The target is a bacterial protein-glutamate methylesterase, possibly a single domain of the full protein.

Target sequence: MDRQIRDIVVVAASAGGVQALQRLVSQLPADLAATLFVVVHIGTNRPSLLPHLLSRAGPIPAYHPVHGQPIERGRIYVAPPDLHMRLQPGAIHLDRGPKVRHTRPAADPLFESAAATYGARTVGVVLTGGDFDATAGARAIKAQGGLIIVQQPHEAEAPSMPLSALRDDHPDHILHIDDMPSLLVDLAEGM

The site combines helical and loop surfaces. The target's helices contribute Gly17, Val18, Gln22, Leu49, Leu50, His52, Leu53 and Arg56, while its loops supply Ala15, Gly16, Ile42 and the stretch from Asn45 to Ser48. The binder is a 63-residue, three-helix miniprotein.

Starting binder: SYDKVADGIIDEAEKNPELWKIMMDLFFMPGMTNKSFVRNMYEAVKELGGDPDLAEEMKEYLQ

All structures and binding effects here are computed predictions, and nothing has been measured. Each step mutates the best design so far and is compared with it. Mutations always refer to the binder.

## Step 1: F27Y

Binder Phe27, in helix 2, packs against the target's Ile42, Pro47 and Leu49, and its backbone hydrogen-bonds to Arg46. Changing it to tyrosine is predicted to be tolerated, with no clear gain or loss.

Tyr27 makes the same contacts. The ring appears to do the work, and the added hydroxyl finds no partner. The starting design stays in place.

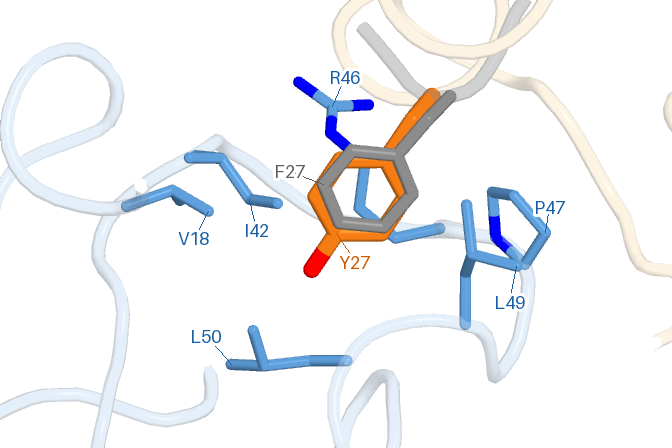
F27Y beside target Ile42, Arg46, Pro47 and Leu49, with the old side chain in gray, the new one in orange and target residues in blue. Here and below, any dashes link polar atoms that lie close in one sampled model; the description keeps to bonds found in a majority of the models.

## Step 2: I10L

Ile10, in binder helix 1, lies against the target's Leu49, His52, Leu53 and Arg56. With leucine here, the design is predicted to bind more tightly.

Leu10 gives up Leu53 and keeps the rest, but its neighbors gain. Binder Trp20 now packs on Leu53, Asp7 forms a salt bridge with Arg56, and Met32 makes a backbone-to-backbone hydrogen bond with Asn45. Moving the side chain's branch away from the backbone may let the binder settle better against the target helix. I10L is carried forward.

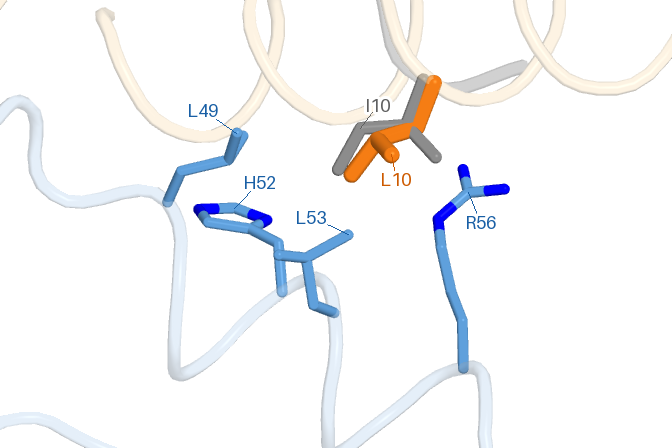
I10L among target Leu49, His52, Leu53 and Arg56.

## Step 3: D11F/M29Q/N34R

Binder Asp11 forms a salt bridge with target Arg56, loop residue Met29 only grazes Asn45 and Arg46, and Asn34, in helix 3, hydrogen-bonds to the backbone of Ser48. Replacing all three is predicted to be severely damaging.

The variant has no reliable binding pose, so its contacts cannot be read. Phenylalanine cannot form the salt bridge, and arginine may be too long for the spot beside Ser48, but the blame cannot be divided. The mutations are dropped.

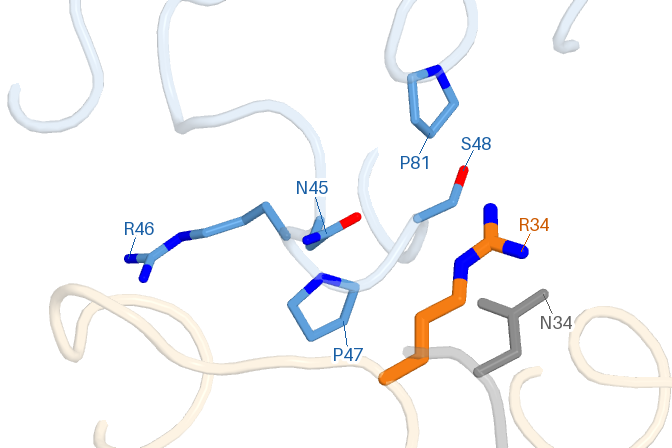
N34R near target Asn45, Arg46, Pro47 and Ser48.

## Step 4: L10I/M32Q/E47A

Binder Leu10 touches the target's Leu49, His52 and Arg56. Met32, in the binder loop, packs on Pro47 and bonds through its backbone to Asn45, while binder Glu47 has no lasting target contact. The modelled interaction gets weaker with these mutations.

Ile10 regains Leu53, but the Asp7 salt bridge and Trp20 packing vanish. Gln32 still touches Pro47, with its backbone bond shifted to Arg46, and Ala47 makes no steady contact. This largely mirrors step 2, making the return to isoleucine the likeliest cause, though the other changes may contribute. Leu10 stays.

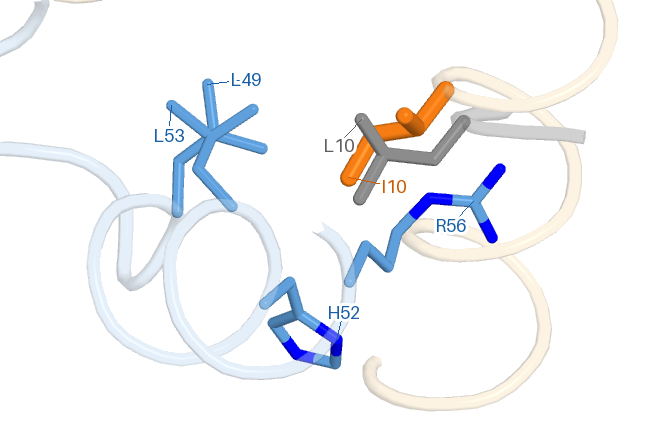
L10I against target Leu49, His52, Leu53 and Arg56.

## Step 5: L10R/D11E/M29S

These mutations replace binder Leu10, which packs on target Leu49, His52 and Arg56, along with Asp11, a partner of Arg56, and Met29, which brushes Asn45 and Arg46. The variant is predicted to bind far more weakly and is discarded.

No dependable pose emerges. D11E preserves the charge and Met29 contributes little contact, so L10R is the natural suspect. It would put a positive charge in a partly hydrophobic site next to the target's own Arg56.

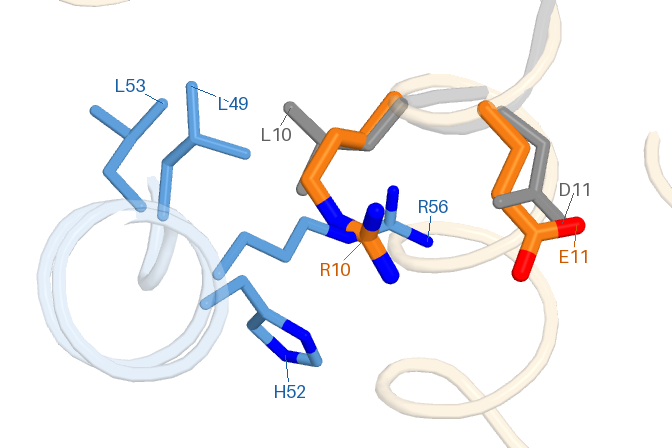
L10R and D11E, with the variant laid onto the earlier design's pose, near target Leu49, His52, Leu53 and Arg56.

## Step 6: M23D/M24Y/F28W

All three positions lie in binder helix 2. Met23 packs on target Leu49, Met24 on Leu53, and Phe28 on Val18 and Ile42. Here the modelled interaction gets much weaker.

The binder can no longer be placed with confidence. Aspartate would be costly to bury against a leucine, and the two larger rings may crowd the hydrophobic patch. Either could explain the result, and none of the changes is kept.

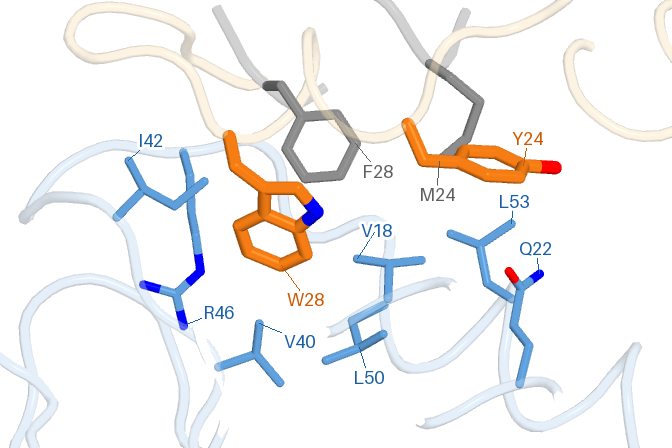
F28W and M24Y near target Val18, Gln22, Ile42 and Leu53.

## Step 7: M24W/P30Q/N34S

Binder Met24 rests on target Leu53, Pro30 lies at the fringe of Arg46, and Asn34 bonds to the Ser48 backbone. This combination is predicted to bind more weakly.

Trp24 reaches Val18 as well as Leu53, and Gln30 remains peripheral. The shorter Ser34 loses the hydrogen bond, and the backbone bond between binder Met32 and target Asn45 also goes. Extra hydrophobic contact may not make up for a looser hold on the target loop. The best design so far is unchanged.

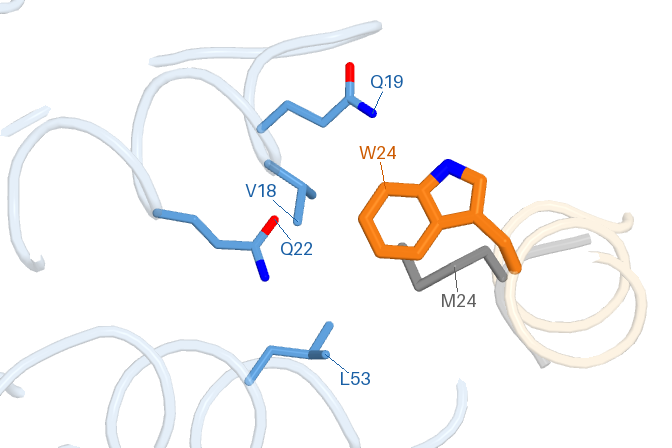
M24W with target Val18, Gln19, Gln22 and Leu53.

## Step 8: Y2L/D3Y/G31Q

At the start of binder helix 1, Tyr2 packs on target Ser48 and hydrogen-bonds to its backbone, while Asp3 both touches and hydrogen-bonds to His52. Loop residue Gly31 skims Asn45 and Arg46. The predicted effect of mutating them is highly damaging.

The complex has no trustworthy pose. Two polar anchors are altered at once, and losing glycine may also strain the binder loop, so no single cause stands out. The variant is set aside.

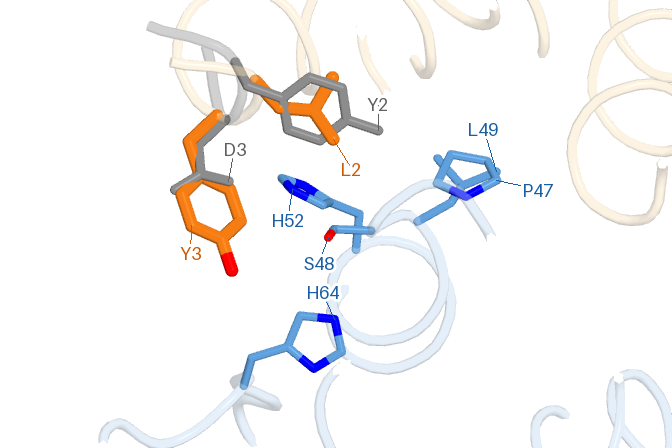
Y2L and D3Y, with the variant laid onto the earlier design's pose, beside target Ser48, Leu49 and His52.

## Step 9: E14F/F28Y/F37Y

Binder Glu14 forms a salt bridge with target Arg56. Phe28 packs on Val18 and Ile42, and Phe37, in helix 3, covers Pro47 and Leu49. The resulting design is predicted to bind much more weakly.

Phe14 touches Arg56 but cannot pair with its charge. Tyr28 loses Val18 while gaining a backbone bond to Arg46, and Tyr37 loses Leu49. Target Leu53 also trades binder Met24 for Leu10. The missing salt bridge and thinner packing on Leu49 are plausible causes, and the set is not retained.

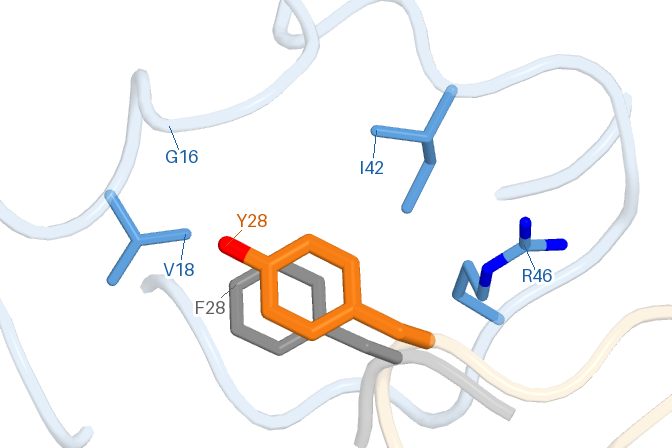
F28Y near target Gly16, Val18, Ile42 and Arg46.

## Step 10: D3S/D11S/E14T

In binder helix 1, Asp3 hydrogen-bonds to target His52, while Asp11 and Glu14 both pair with Arg56. With small neutral residues in their place, the modelled interaction becomes far weaker.

No convincing pose remains. Serine and threonine are polar, but they lack the charge and reach of the acids. The helix probably depends on these acids as a group, and they stay.

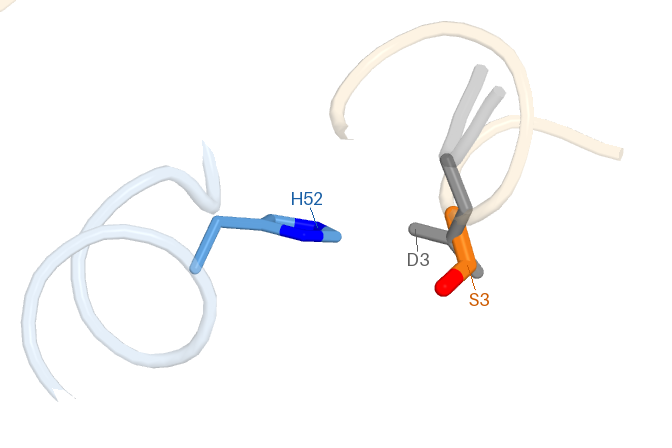
D3S beside target His52.

## Step 11: D7H

Binder Asp7 links two target residues, hydrogen-bonding to His52 and forming a salt bridge with Arg56. Histidine at this position is predicted to be damaging.

His7 makes only glancing contact with either one. Since this is a single mutation, the loss belongs to position 7, probably because the ring replaces neither interaction and adds little packing. Asp7 is retained.

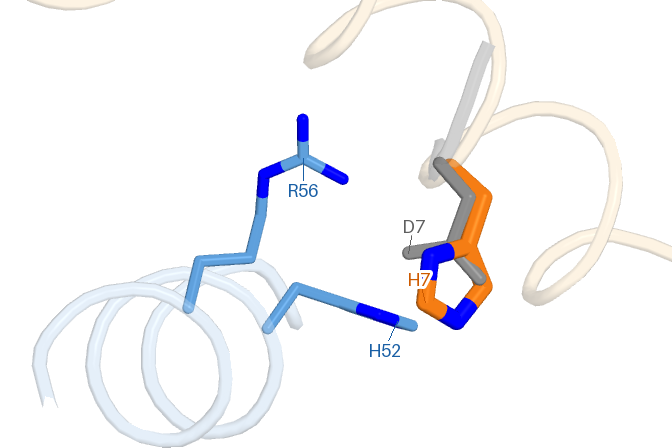
D7H next to target His52 and Arg56.

## Step 12: A6V/D7K/F28M

Binder Ala6 packs on target His52, Asp7 engages His52 and Arg56, and Phe28 sits on Val18 and Ile42. Together, the mutations are predicted to be tolerated, leaving binding about where it was.

Val6 and Lys7 both pack on His52, though the polar bonds from position 7 are gone. Met28 keeps Ile42, loses Val18 and gains a backbone bond to Arg46. A neutral result after a charge reversal is surprising. Lysine's flexible chain or the other mutations may compensate, so an acid at position 7 is not essential in every setting. The variant is not adopted.

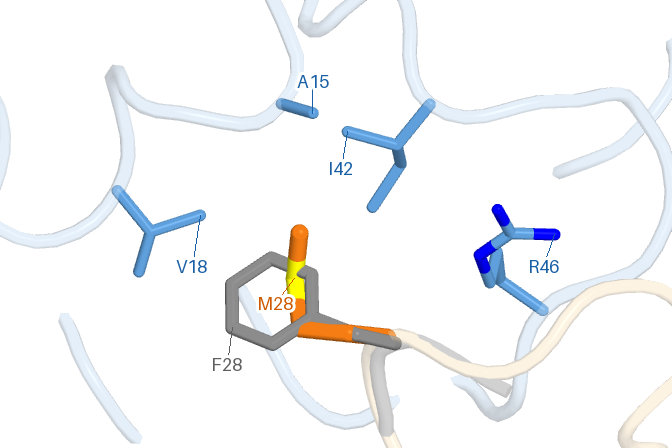
F28M with target Ala15, Val18, Ile42 and Arg46.

## Step 13: D7E/F27Y/F28Y

Binder Asp7 bonds to target His52 and Arg56, Phe27 packs on Ile42, Pro47 and Leu49, and Phe28 touches Val18 and Ile42. This time the modelled interaction gets stronger.

Glu7 preserves both polar interactions and adds packing on His52. Tyr27 extends its contacts to Val18 and Arg46, and Tyr28 keeps those of the phenylalanine, although the Met32 backbone bond to Asn45 is lost. Broader packing may explain the gain. F27Y was neutral alone and F28Y appeared in an unfavorable set, so the credit belongs to the combination. All three are carried forward.

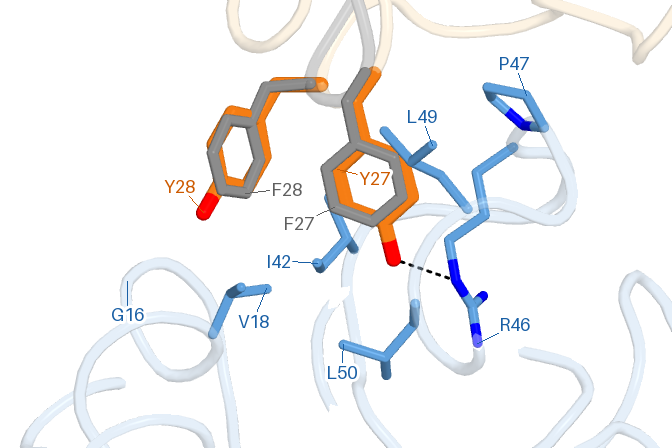
F27Y and F28Y among target Val18, Ile42, Arg46, Pro47 and Leu49.

## Step 14: N34D

Binder Asn34 hydrogen-bonds to the backbone of target Ser48. With aspartate, the design is predicted to bind about as tightly as before.

Asp34 keeps that bond and adds one to the Ser48 side chain. The cost of stripping water from a charged group may offset the benefit. Asn34 remains for the next step.

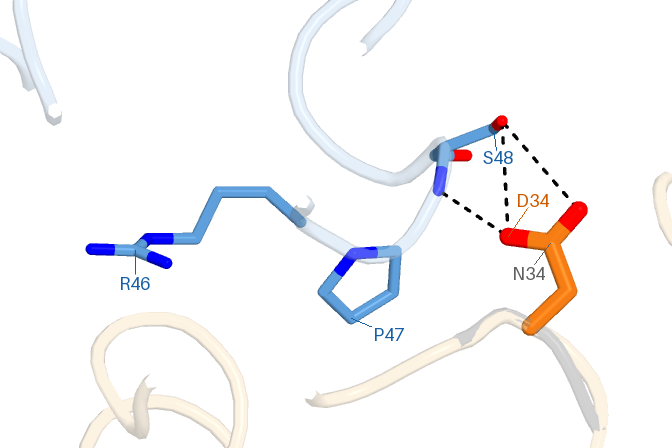
N34D beside target Arg46, Pro47 and Ser48.

## Step 15: Y2F/W20Y/N34D

Binder Tyr2 packs on target Ser48, and both it and Asn34 bond to that residue's backbone. Trp20, in helix 2, packs on Leu53. These mutations are predicted to be advantageous.

Phe2 keeps the packing without the hydrogen bond, Tyr20 only brushes Gln22 and Leu53, and Asp34 bonds to the backbone and side chain of Ser48. The contacts do not readily explain the gain. Since N34D alone was neutral, the aromatic changes presumably matter, perhaps because removing the Tyr2 hydroxyl gives Asp34 more room. This becomes the best design so far.

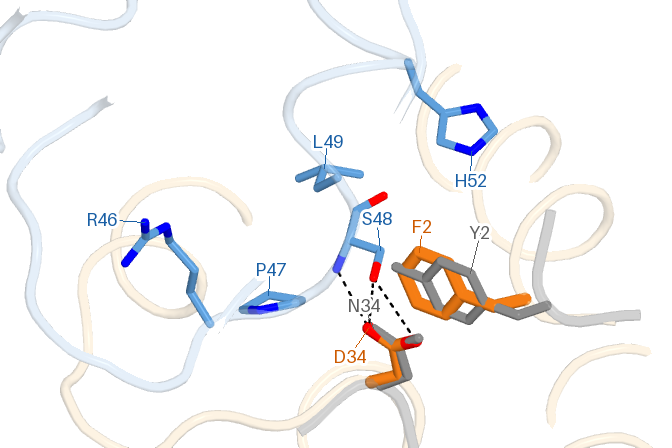
Y2F and N34D around target Pro47, Ser48, Leu49 and His52.

## Step 16: M24L

Binder Met24 now packs on both Val18 and Leu53 of the target. Leucine leaves the modelled interaction essentially unchanged.

Leu24 just grazes Val18 and Gln19, while binder Leu10 picks up Leu53. That handover may compensate for the shorter side chain. Met24 is kept.

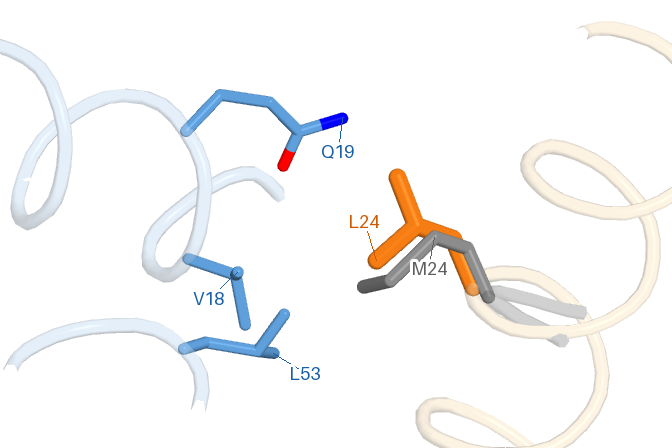
M24L near target Val18, Gln19 and Leu53.

## Step 17: E7T/M24V/Y28R

Binder Glu7 engages target His52 and Arg56, and Met24 covers Val18 and Leu53. In the current design, Tyr28 hydrogen-bonds to the Ala15 backbone and packs on Ala15, Gly16, Val18 and Ile42. The triple mutant is predicted to bind far more weakly.

Thr7 hardly reaches its partners, Val24 has no steady contact, and Arg28 makes only a backbone bond to Arg46. Binder Tyr27 also loses its packing on Arg46. Both helices give up contacts, which probably explains the size of the drop, and the mutations are rejected.

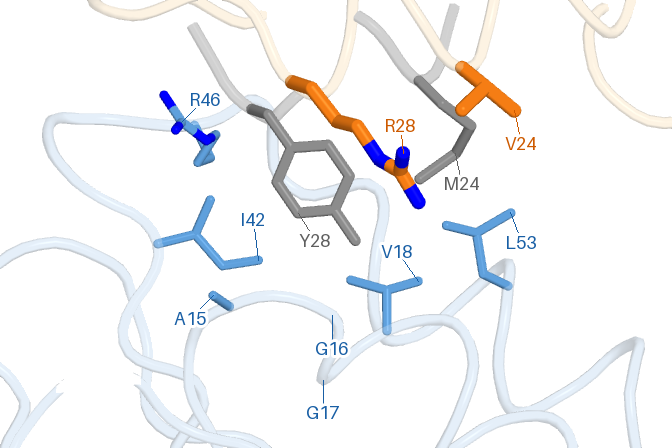
Y28R and M24V near target Ala15, Gly16, Val18, Ile42, Arg46 and Leu53.

The best design overall comes from step 15 and carries Y2F/D7E/I10L/W20Y/F27Y/F28Y/N34D. Its interface is modelled with confidence, and it is predicted to bind far more tightly than the starting design.

Final binder: SFDKVAEGILDEAEKNPELYKIMMDLYYMPGMTDKSFVRNMYEAVKELGGDPDLAEEMKEYLQ

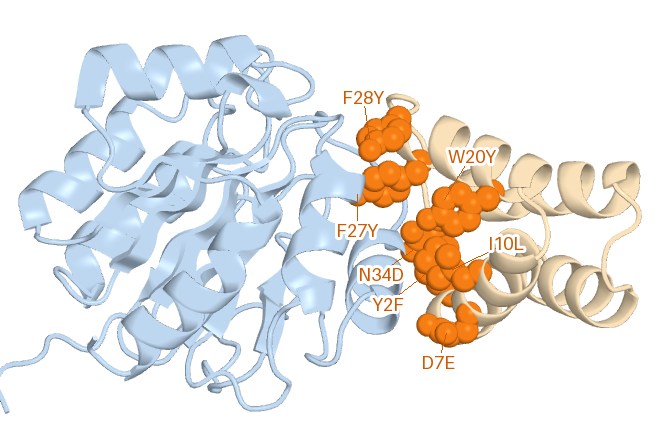
The whole final complex, with the target in pale blue, the binder in pale orange and side chains that differ from the start as orange spheres.

For this target, the predictions favor an acidic face on binder helix 1. Asp3 and Glu7 meet the target's His52, and Glu7, Asp11 and Glu14 pair with Arg56. Among them, a small residue at position 6 rests on His52, and leucine is preferred over isoleucine at position 10.

The target's Val18, Ile42, Pro47, Leu49 and Leu53 call for hydrophobic partners. The best model supplies Met23, Met24, Met32 and Phe37, plus tyrosines at 27 and 28, with leucine tolerated at 24. Target Ser48 suits an aromatic ring at position 2 and aspartate or asparagine at 34.

The predictions argue against removing the helix 1 acids together, placing histidine at 7, or introducing charges at hydrophobic positions 10, 23 and 28. Most of these warnings come from combined mutations and are less certain for any one position. The favorable changes are all conservative, and some pay off in a set even though an extra contact alone brings no predicted gain.